Side-chain swaps in a minibinder against a PLD phosphodiesterase domain

A leucine stands out from a helix of our target, a PLD phosphodiesterase domain-containing protein from Bacteria candidate phyla, offering an oily surface among tyrosines and acidic side chains. Facing it is a helical minibinder of 91 residues. All structures and binding effects here are computed, and none is measured.

The target sequence: MIWFKRPQSAQAITTSILYDEHTFYQAFTRDLQRSEKEVIIESPFITSSRMEVLYPIFRELLARQVKIHIITKDPSEYDEHFRYQATNEILYADEMGINVILLKGNHHRKLAIIDKKILWEGSLNILSYSQSKEIMRRIKGAQMAKETLNFLRINEFI

The starting binder: SSDGRIREFMARMAGFYVEQMSEVQKVKEEEALIARVDRAIAALRQKGEEVADELGANPAERKRMSRLVERAIKMALGYEERLLARIRARQ

The predicted pose of the binder on its target:
Amino acid sequence: MIWFKRPQSAQAITTSILYDEHTFYQAFTRDLQRSEKEVIIESPFITSSRMEVLYPIFRELLARQVKIHIITKDPSEYDEHFRYQATNEILYADEMGINVILLKGNHHRKLAIIDKKILWEGSLNILSYSQSKEIMRRIKGAQMAKETLNFLRINEFI
Amino acid sequence: SSDGRIREFMARMAGFYVEQMSEVQKVKEEEALIARVDRAIAALRQKGEEVADELGANPAERKRMSRLVERAIKMALGYEERLLARIRARQ
């Protein structure tokens, strides 16, 4: 007469779902729109075409006092023909109220941490569009999101 | 519009910043690099005033524009630090 209890509520369960270059952008937009406290994005490149889609969302988040941190490659590390675009977008994001952190060296990580509960990680640039085959994993789990934040020492940058 | 003027200011400053850093990165000697970045910083401030005047910026817009120039200066100083590290590593 031994019965195992079923797992606890969904809040205690970590879920993991894979996305690709066709499905990532819409799913990520949905997570952003639903954020309540904090968005952290680390991605090495910024383009105008992608940011034009994100800025209305970010503006709404900032109006609700959601903190937004963008960690990205210093434009001085770009090939010459991309430096203008990246510099322009960084100035605009900063003026809007986004906390932009420019990292030196070869930063290539692509991740996002939303409300310290959702982790996005993978190969796909978040602040630009990709034409290549990519994979992104969405993990809903506060422990894993916080573990990643601590392991990468992101709090030391923001 | 106010947003339109600020976006135009950003575009002009981004272009000028990139032009300045293109010349800065050509300098291969430590003291010359420091001096060239000092000139770039002065140029960024002067360009900011010139563009603000050309756009007819009001006092509130000029405060926003001044903060953008200071951000560009911070970026220039970060680039200087990286270039100095590269020079020192080759020695």
């Amino acid at each position: 007469m031994i019965w195992f209890k079923r797992p606890q509520s969904a809040q205690a369960i970590t879920t993991s779902i894979l996305y690709d270059e066709h499905t990532f952008y819409q799913a990520f937009t949905r997570d952003l729109q639903r954020s309540e406290k904090e968005v952290i994005i680390e991605s090495p490149f910024i383009t105008s075409s992608r940011m034009e889609v994100l800025y209305p969302i970010f503006r709404e988040l900032l109006a609700r006092q959601v903190k937004i941190h963008i960690i990205t490659k210093d434009p001085s590390e770009y090939d010459e023909h991309f430096r203008y675009q990246a510099t322009n977008e960084i100035l605009y994001a900063d003026e809007m109220g986004i906390n932009v952190i420019l990292l030196k060296g070869n930063h290539h990580r692509k991740l996002a941490i939303i409300d310290k509960k959702i982790l996005w990680e993978g190969s796909l640039n978040i602040l630009s569009y990709s034409q290549s085959k990519e994979i992104m994993r969405r993990i809903k789990g506060a422990q894993m999101a916080k573990e990643t934040l601590n392991f990468l020492r992101i709090n030391e940058f923001i | 519009s106010s947003d339109g003027r600020i976006r135009e200011f950003m575009a002009r400053m981004a272009g000028f910043y990139v032009e300045q850093m293109s010349e800065v990165q050509k300098v291969k000697e430590e003291e010359a690099l420091i001096a060239r970045v000092d000139r770039a910083i002065a140029a960024l401030r002067q360009k900011g005033e010139e563009v603000a005047d050309e756009l007819g910026a009001n006092p509130a817009e000029r405060k926003r524009m001044s903060r953008l120039v200071e951000r560009a200066i911070k970026m220039a100083l970060g680039y200087e630090e990286r270039l100095l590290a590269r020079i020192r590593a080759r020695q």

That leucine is Leu91, and binder Met10, Leu68 and Arg71 gather around it. The binder's first helix runs past target Tyr84, Thr87, Asn88 and Tyr92. Its third helix pairs Arg64, Arg71 and Arg82 with target Glu95, Asp94 and Glu77, respectively. Every swap is made in the working design, meaning the best binder so far.

Trial 1. Do I6L and R67D together damage binding to the target? Result: They do; predicted binding suffers badly. Binder Ile6 originally rests against target Glu95, Arg67 has no steady partner, and the variant cannot be placed reliably. An aspartate near an acidic surface may be repelled, but we cannot separate that from the reshaping of position 6. We keep the starting design.

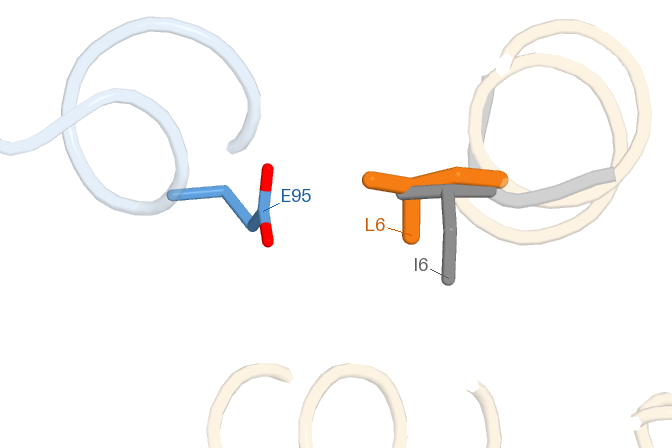
I6L beside target Glu95, overlaid on the earlier design's pose, with the old side chain gray, the new one orange and the target residue blue. Only one of the repeated predictions is pictured each time, with dashes for its possible hydrogen bonds; the text counts only contacts that most of the models share.

Trial 2. What does R71H do to binding? Result: It severely impairs modelled binding and is dropped. Binder Arg71 lies against target Leu91, forms a salt bridge with Asp94 and hydrogen-bonds to the backbone of Val100. Histidine is shorter and usually neutral, so it probably cannot do all these jobs, although we have no dependable structure to check.

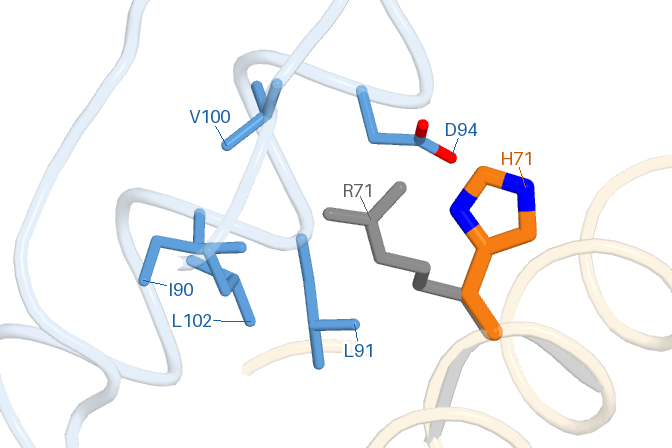
R71H, overlaid on the earlier design's pose, among target Leu91, Asp94 and Val100.

Trial 3. Do A11R, R71K and G78S leave the target bound more firmly than the working design does? Result: No, less firmly, by prediction. Beforehand, binder Ala11 grazes target Tyr84 and Asn88, Gly78 grazes Lys104, and Arg71 holds Asp94. With the new arrangement uncertain, we cannot single out one swap for blame. None is kept.

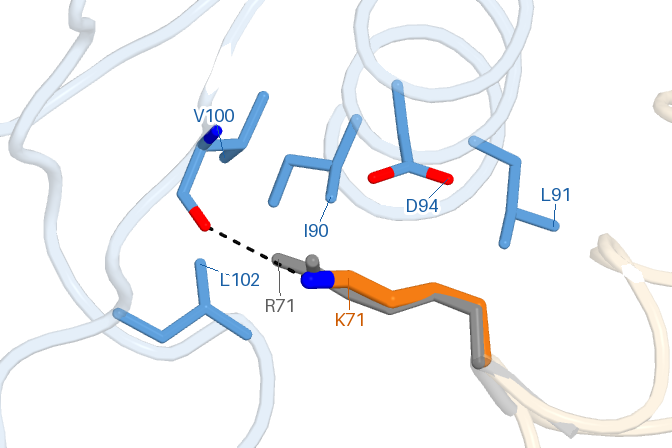
R71K with target Ile90, Leu91, Asp94, Val100 and Leu102.

Trial 4. Does combining M10F with R71H harm binding? Result: It does; computed binding falls steeply, and we discard the pair. Binder Met10 normally spreads across target Leu91, Tyr92 and Glu95, where a rigid ring might fit less easily. But no trustworthy complex emerges, and R71H does badly alone, so we learn little about phenylalanine.

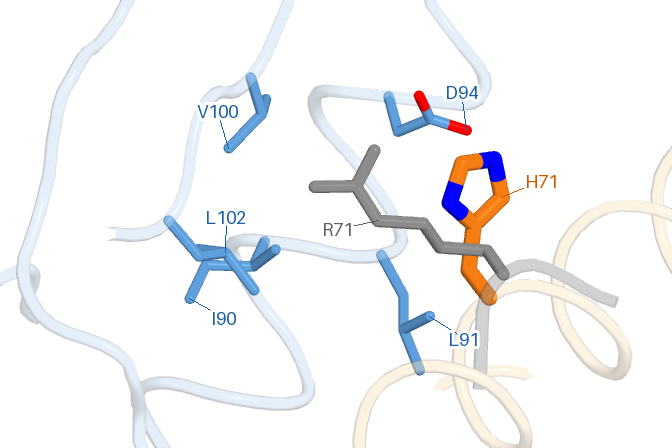
R71H facing target Leu91, Asp94 and Val100.

Trial 5. How do A14M and Y79T affect binding? Result: They greatly weaken it in the prediction, so neither stays. Binder Ala14 nestles against target Tyr84, Thr87 and Asn88, while Tyr79 leans on target Ser76. Methionine may crowd the helices apart, or threonine may fall short of the serine; the variant's placement is too doubtful to say.

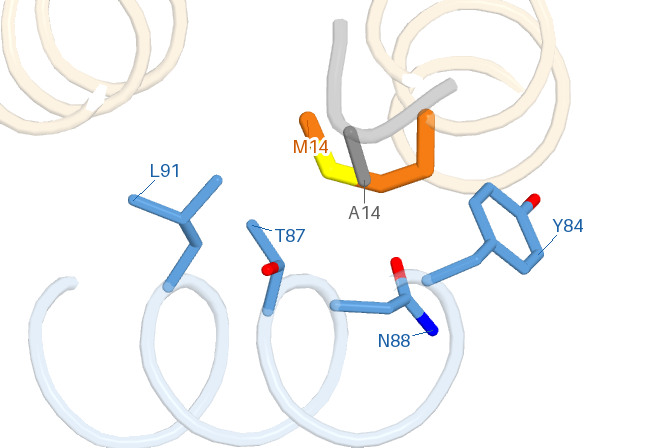
A14M against target Tyr84, Thr87, Asn88 and Leu91.

Trial 6. Does A11R alone give a firmer hold than the working design? Result: No, the expected hold is about as firm. Like the alanine, the new arginine only brushes target Tyr84 and Asn88, and elsewhere binder Arg7 loses its hydrogen bond to target Tyr92. Position 11 seems to have room to spare, which suggests A11R alone does not explain trial 3. We retain alanine.

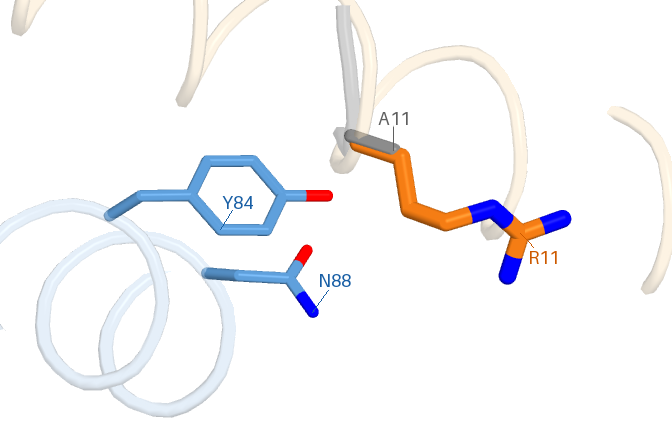
A11R next to target Tyr84 and Asn88.

Trial 7. Do V18P and M75Y damage binding? Result: They do; modelled binding suffers heavily, with no convincing docked arrangement. In the working design, which stands, Val18 meets target Arg83 and Tyr84, and Met75 covers target Pro75 and Leu102. Proline lacks the backbone hydrogen a helix needs, and tyrosine may be too bulky for methionine's place. Either could be responsible.

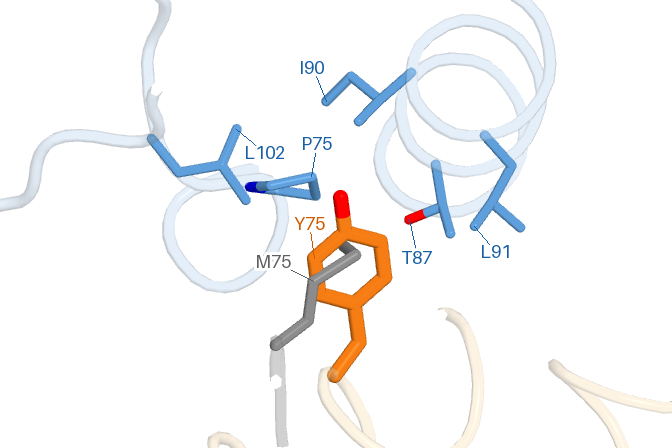
M75Y near target Pro75, Ile90 and Leu102.

Trial 8. What happens to binding with I6R and A11M? Result: Predicted binding weakens, and we pass over both. Binder Ile6 touches target Glu95, and Ala11 skims target Tyr84 and Asn88. You might expect arginine to pair with the glutamate, but opposite charges also need suitable geometry. Without a reliable model of the variant, the contacts leave this loss unexplained.

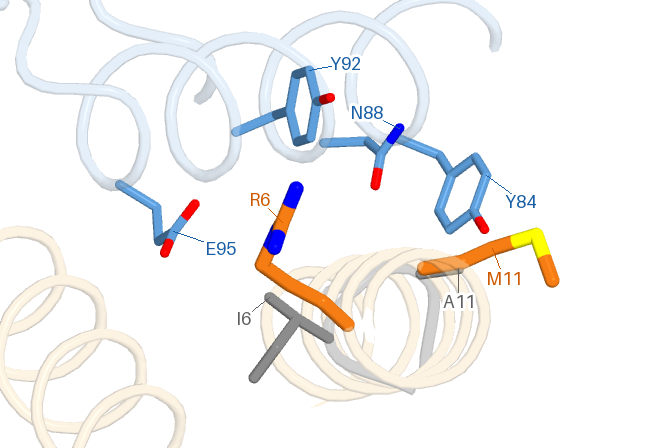
I6R and A11M with target Tyr84, Asn88, Tyr92 and Glu95.

Trial 9. Is the target held more firmly with R64Y than in the working design? Result: No, far less firmly, according to the calculation. Binder Arg64 forms a salt bridge with target Glu95, which neutral tyrosine cannot reproduce. Where the ring would sit is unresolved, but lost charge is a plausible cause. Arginine stays.

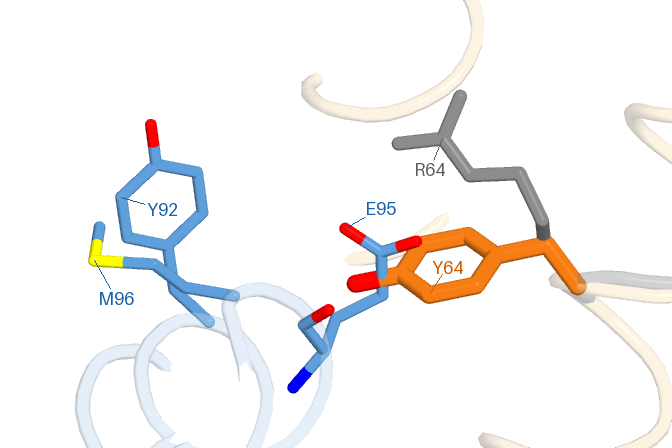
R64Y, overlaid on the earlier design's pose, beside target Tyr92, Glu95 and Met96.

Trial 10. Do D3E, Y79L and R82T hurt binding? Result: They don't; predicted binding improves greatly. Binder Leu79 keeps tyrosine's contact with target Ser76. Thr82 gives up arginine's hydrogen bond to target Ser76 and salt bridge with Glu77, settling against Lys104 instead. Where binder Asp3 has no steady partner, Glu3 approaches the like charge of target Glu95. Elsewhere, binder Met75 gains target Ile90, and Ile6 leaves target Glu95. Smaller side chains may seat the third helix better, though no swap is isolated. All three enter the working design.

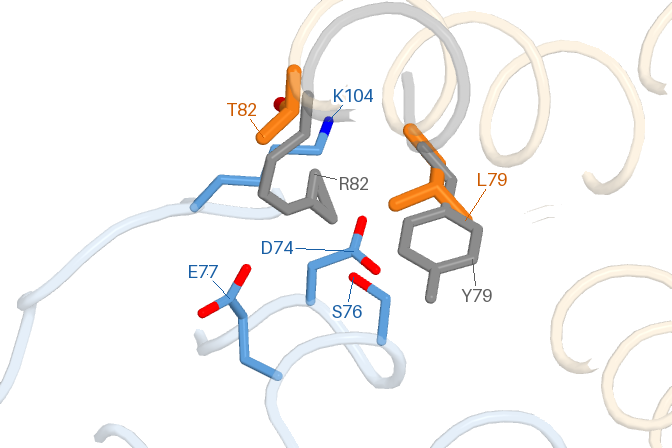
R82T and Y79L with target Asp74, Ser76, Glu77 and Lys104.

Trial 11. What does L68V do to binding? Result: It enhances computed binding, and we carry it forward. Valine touches target Leu91 and Glu95 just as leucine does, so look at the rest of the interface. Binder Arg64 now also presses against target Glu95, Arg67 forms a salt bridge with that glutamate, and Arg7 forms one with target Glu89. The shorter side chain plausibly lets these charges approach each other.

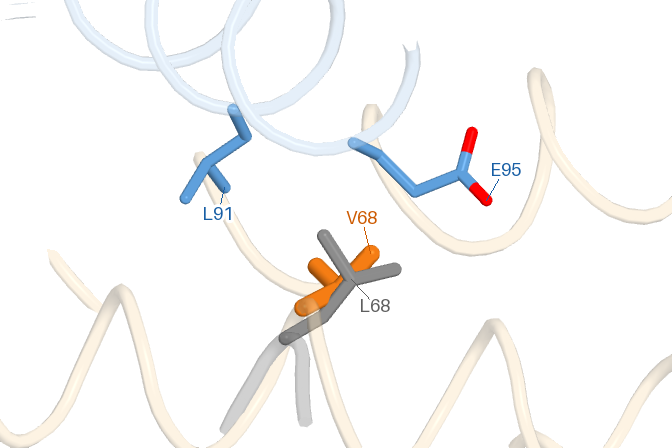
L68V against target Leu91 and Glu95.

Trial 12. Do M10V and R71K leave the target bound more firmly than the working design does? Result: Yes, more firmly, in the model. Binder Val10 keeps target Leu91 and Tyr92 while exchanging Glu95 for Asn88. Lys71, long and positive like arginine, preserves the contacts with target Leu91, Asp94 and the Val100 backbone. Binder Glu3 gains a salt bridge with target Arg59 and a hydrogen bond to Tyr92, perhaps because the first helix settles differently. Despite trial 3, then, lysine is acceptable in this setting. Both swaps join the working design.

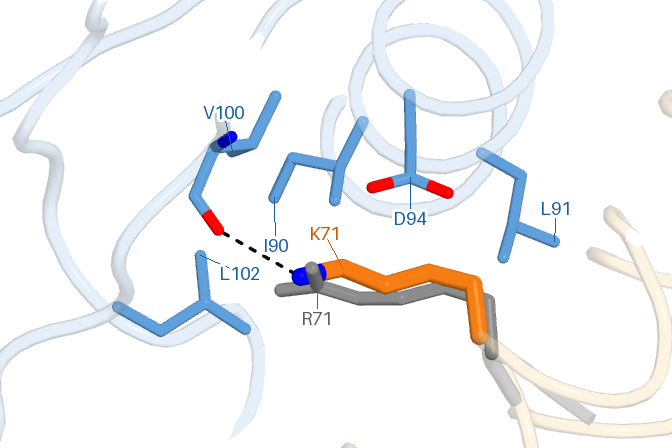
R71K beside target Leu91, Asp94 and Val100.

Trial 13. Do E3W, A14L and A72Y damage binding? Result: They do; expected binding drops sharply, and no credible complex forms. Tryptophan removes the charge that binder Glu3 offers target Arg59. Leucine adds bulk against target Tyr84, Thr87 and Asn88, and tyrosine replaces an alanine that just reaches target Leu91. Crowding at position 14 would fit trial 5 too, but neither trial isolates it. We reject the set.

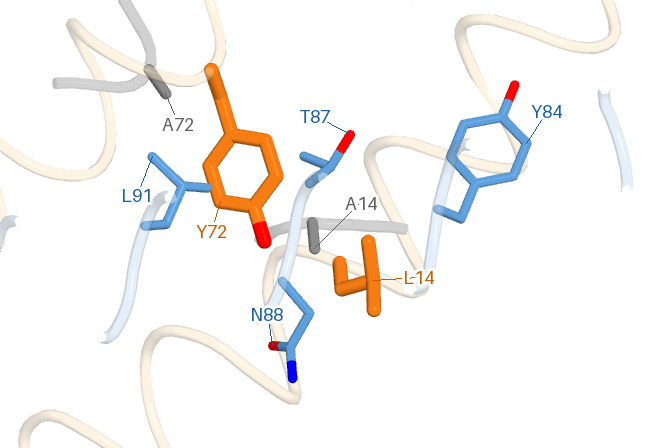
A14L and A72Y with target Tyr84, Thr87, Asn88 and Leu91.

Trial 14. What effect do Q25A and R86M have? Result: They leave predicted binding essentially unchanged. Binder Gln25 only skirts target Ser76 and Arg83, as Arg86 does target Glu77, and neither replacement finds a steady partner. Such glancing contacts appear dispensable. Although binder Thr82 gains a hydrogen bond to target Lys104, the working design stays as it is.

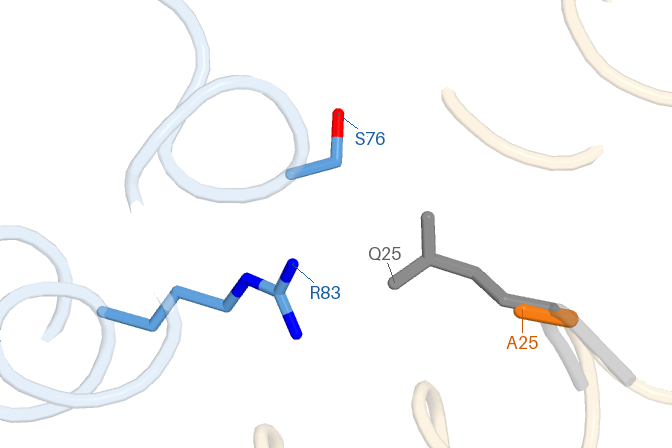
Q25A near target Ser76 and Arg83.

Trial 15. Does Q25W tighten the working design's grip? Result: No, the modelled grip is about as firm. The large ring rests on target Ser76, which glutamine hardly reaches, but a small polar residue probably offers it little oily surface to bury. An added contact need not be a useful one, and we keep glutamine.

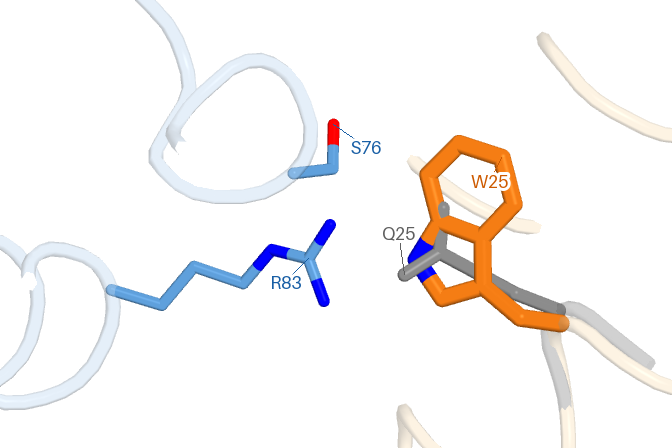
Q25W with target Ser76 and Arg83.

Trial 16. Do V10I and S22M harm binding? Result: They don't; computed binding is stable. Binder Ile10 meets target Asn88, Leu91 and Tyr92, as valine does. Met22 reaches target Glu80 where serine has no lasting contact, while binder Arg7 loses its salt bridge with target Glu89. These changes may cancel, or each may matter little. Neither swap is adopted.

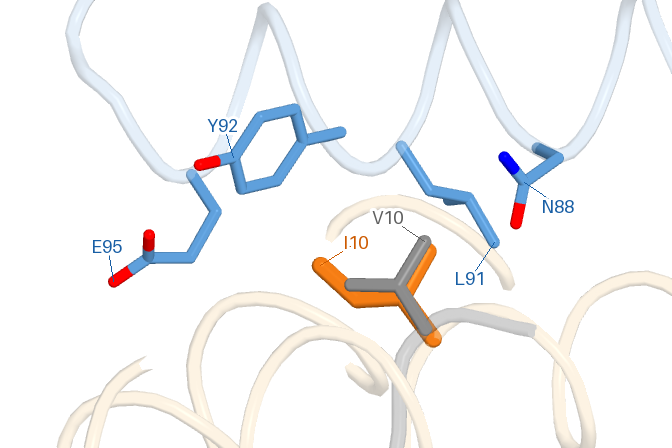
V10I among target Asn88, Leu91, Tyr92 and Glu95.

Trial 17. What does L79V do to binding? Result: It leaves predicted binding about the same. Binder Leu79 sits against target Ser76, whereas the shorter valine only brushes Asp74, Ser76 and Lys104. Binder Thr82 trades its packing against target Lys104 for a hydrogen bond, which may compensate. Leucine remains.

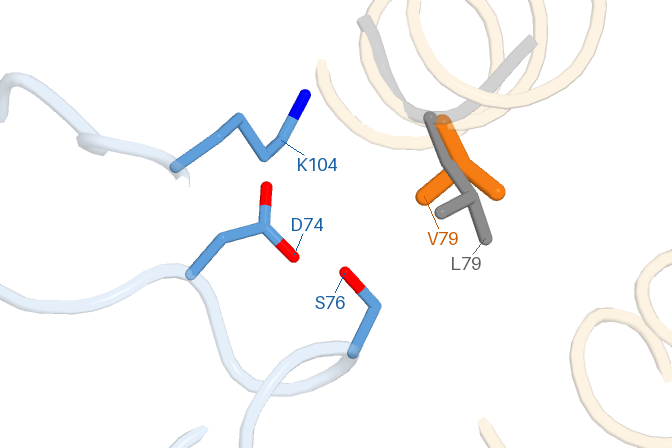
L79V beside target Asp74, Ser76 and Lys104.

The best design overall comes from trial 12 and carries D3E, M10V, L68V, R71K, Y79L and R82T. It ranks far above the start in predicted binding, and its interface is modelled with confidence.

Its sequence: SSEGRIREFVARMAGFYVEQMSEVQKVKEEEALIARVDRAIAALRQKGEEVADELGANPAERKRMSRVVEKAIKMALGLEETLLARIRARQ

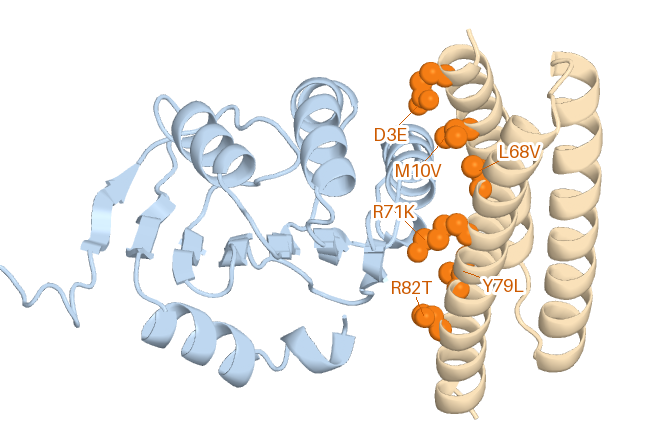
The whole final complex, with the target pale blue, the binder pale orange and the side chains that differ from the start as orange spheres.

So what does this target want? Around its Leu91, the predictions favor compact nonpolar side chains: valine at binder position 68, and valine or isoleucine at 10. The best design also keeps Ala14 close against target Tyr84, Thr87 and Asn88, and flexible Met75 across target Pro75, Ile90 and Leu102.

Around that core, they favor complementary charges. Binder position 71 takes a long positive side chain, lysine or arginine, to reach target Asp94 and the Val100 backbone. Binder Arg64 and Arg67 meet target Glu95, Arg7 meets target Glu52 and Glu89, and Glu3 meets target Arg59. Farther along the third helix, leucine or valine at 79 and threonine at 82 suit the surface near target Ser76 and Lys104, while the swaps tried at binder positions 11, 22, 25 and 86 bring no evident gain.

The predictions argue most directly against histidine at 71 and tyrosine at 64, each of which removes a positive partner from a target acid. More tentatively, because these swaps come only in combinations, they discourage bulk at 14, 72 and 75, proline at 18 and a negative charge at 67.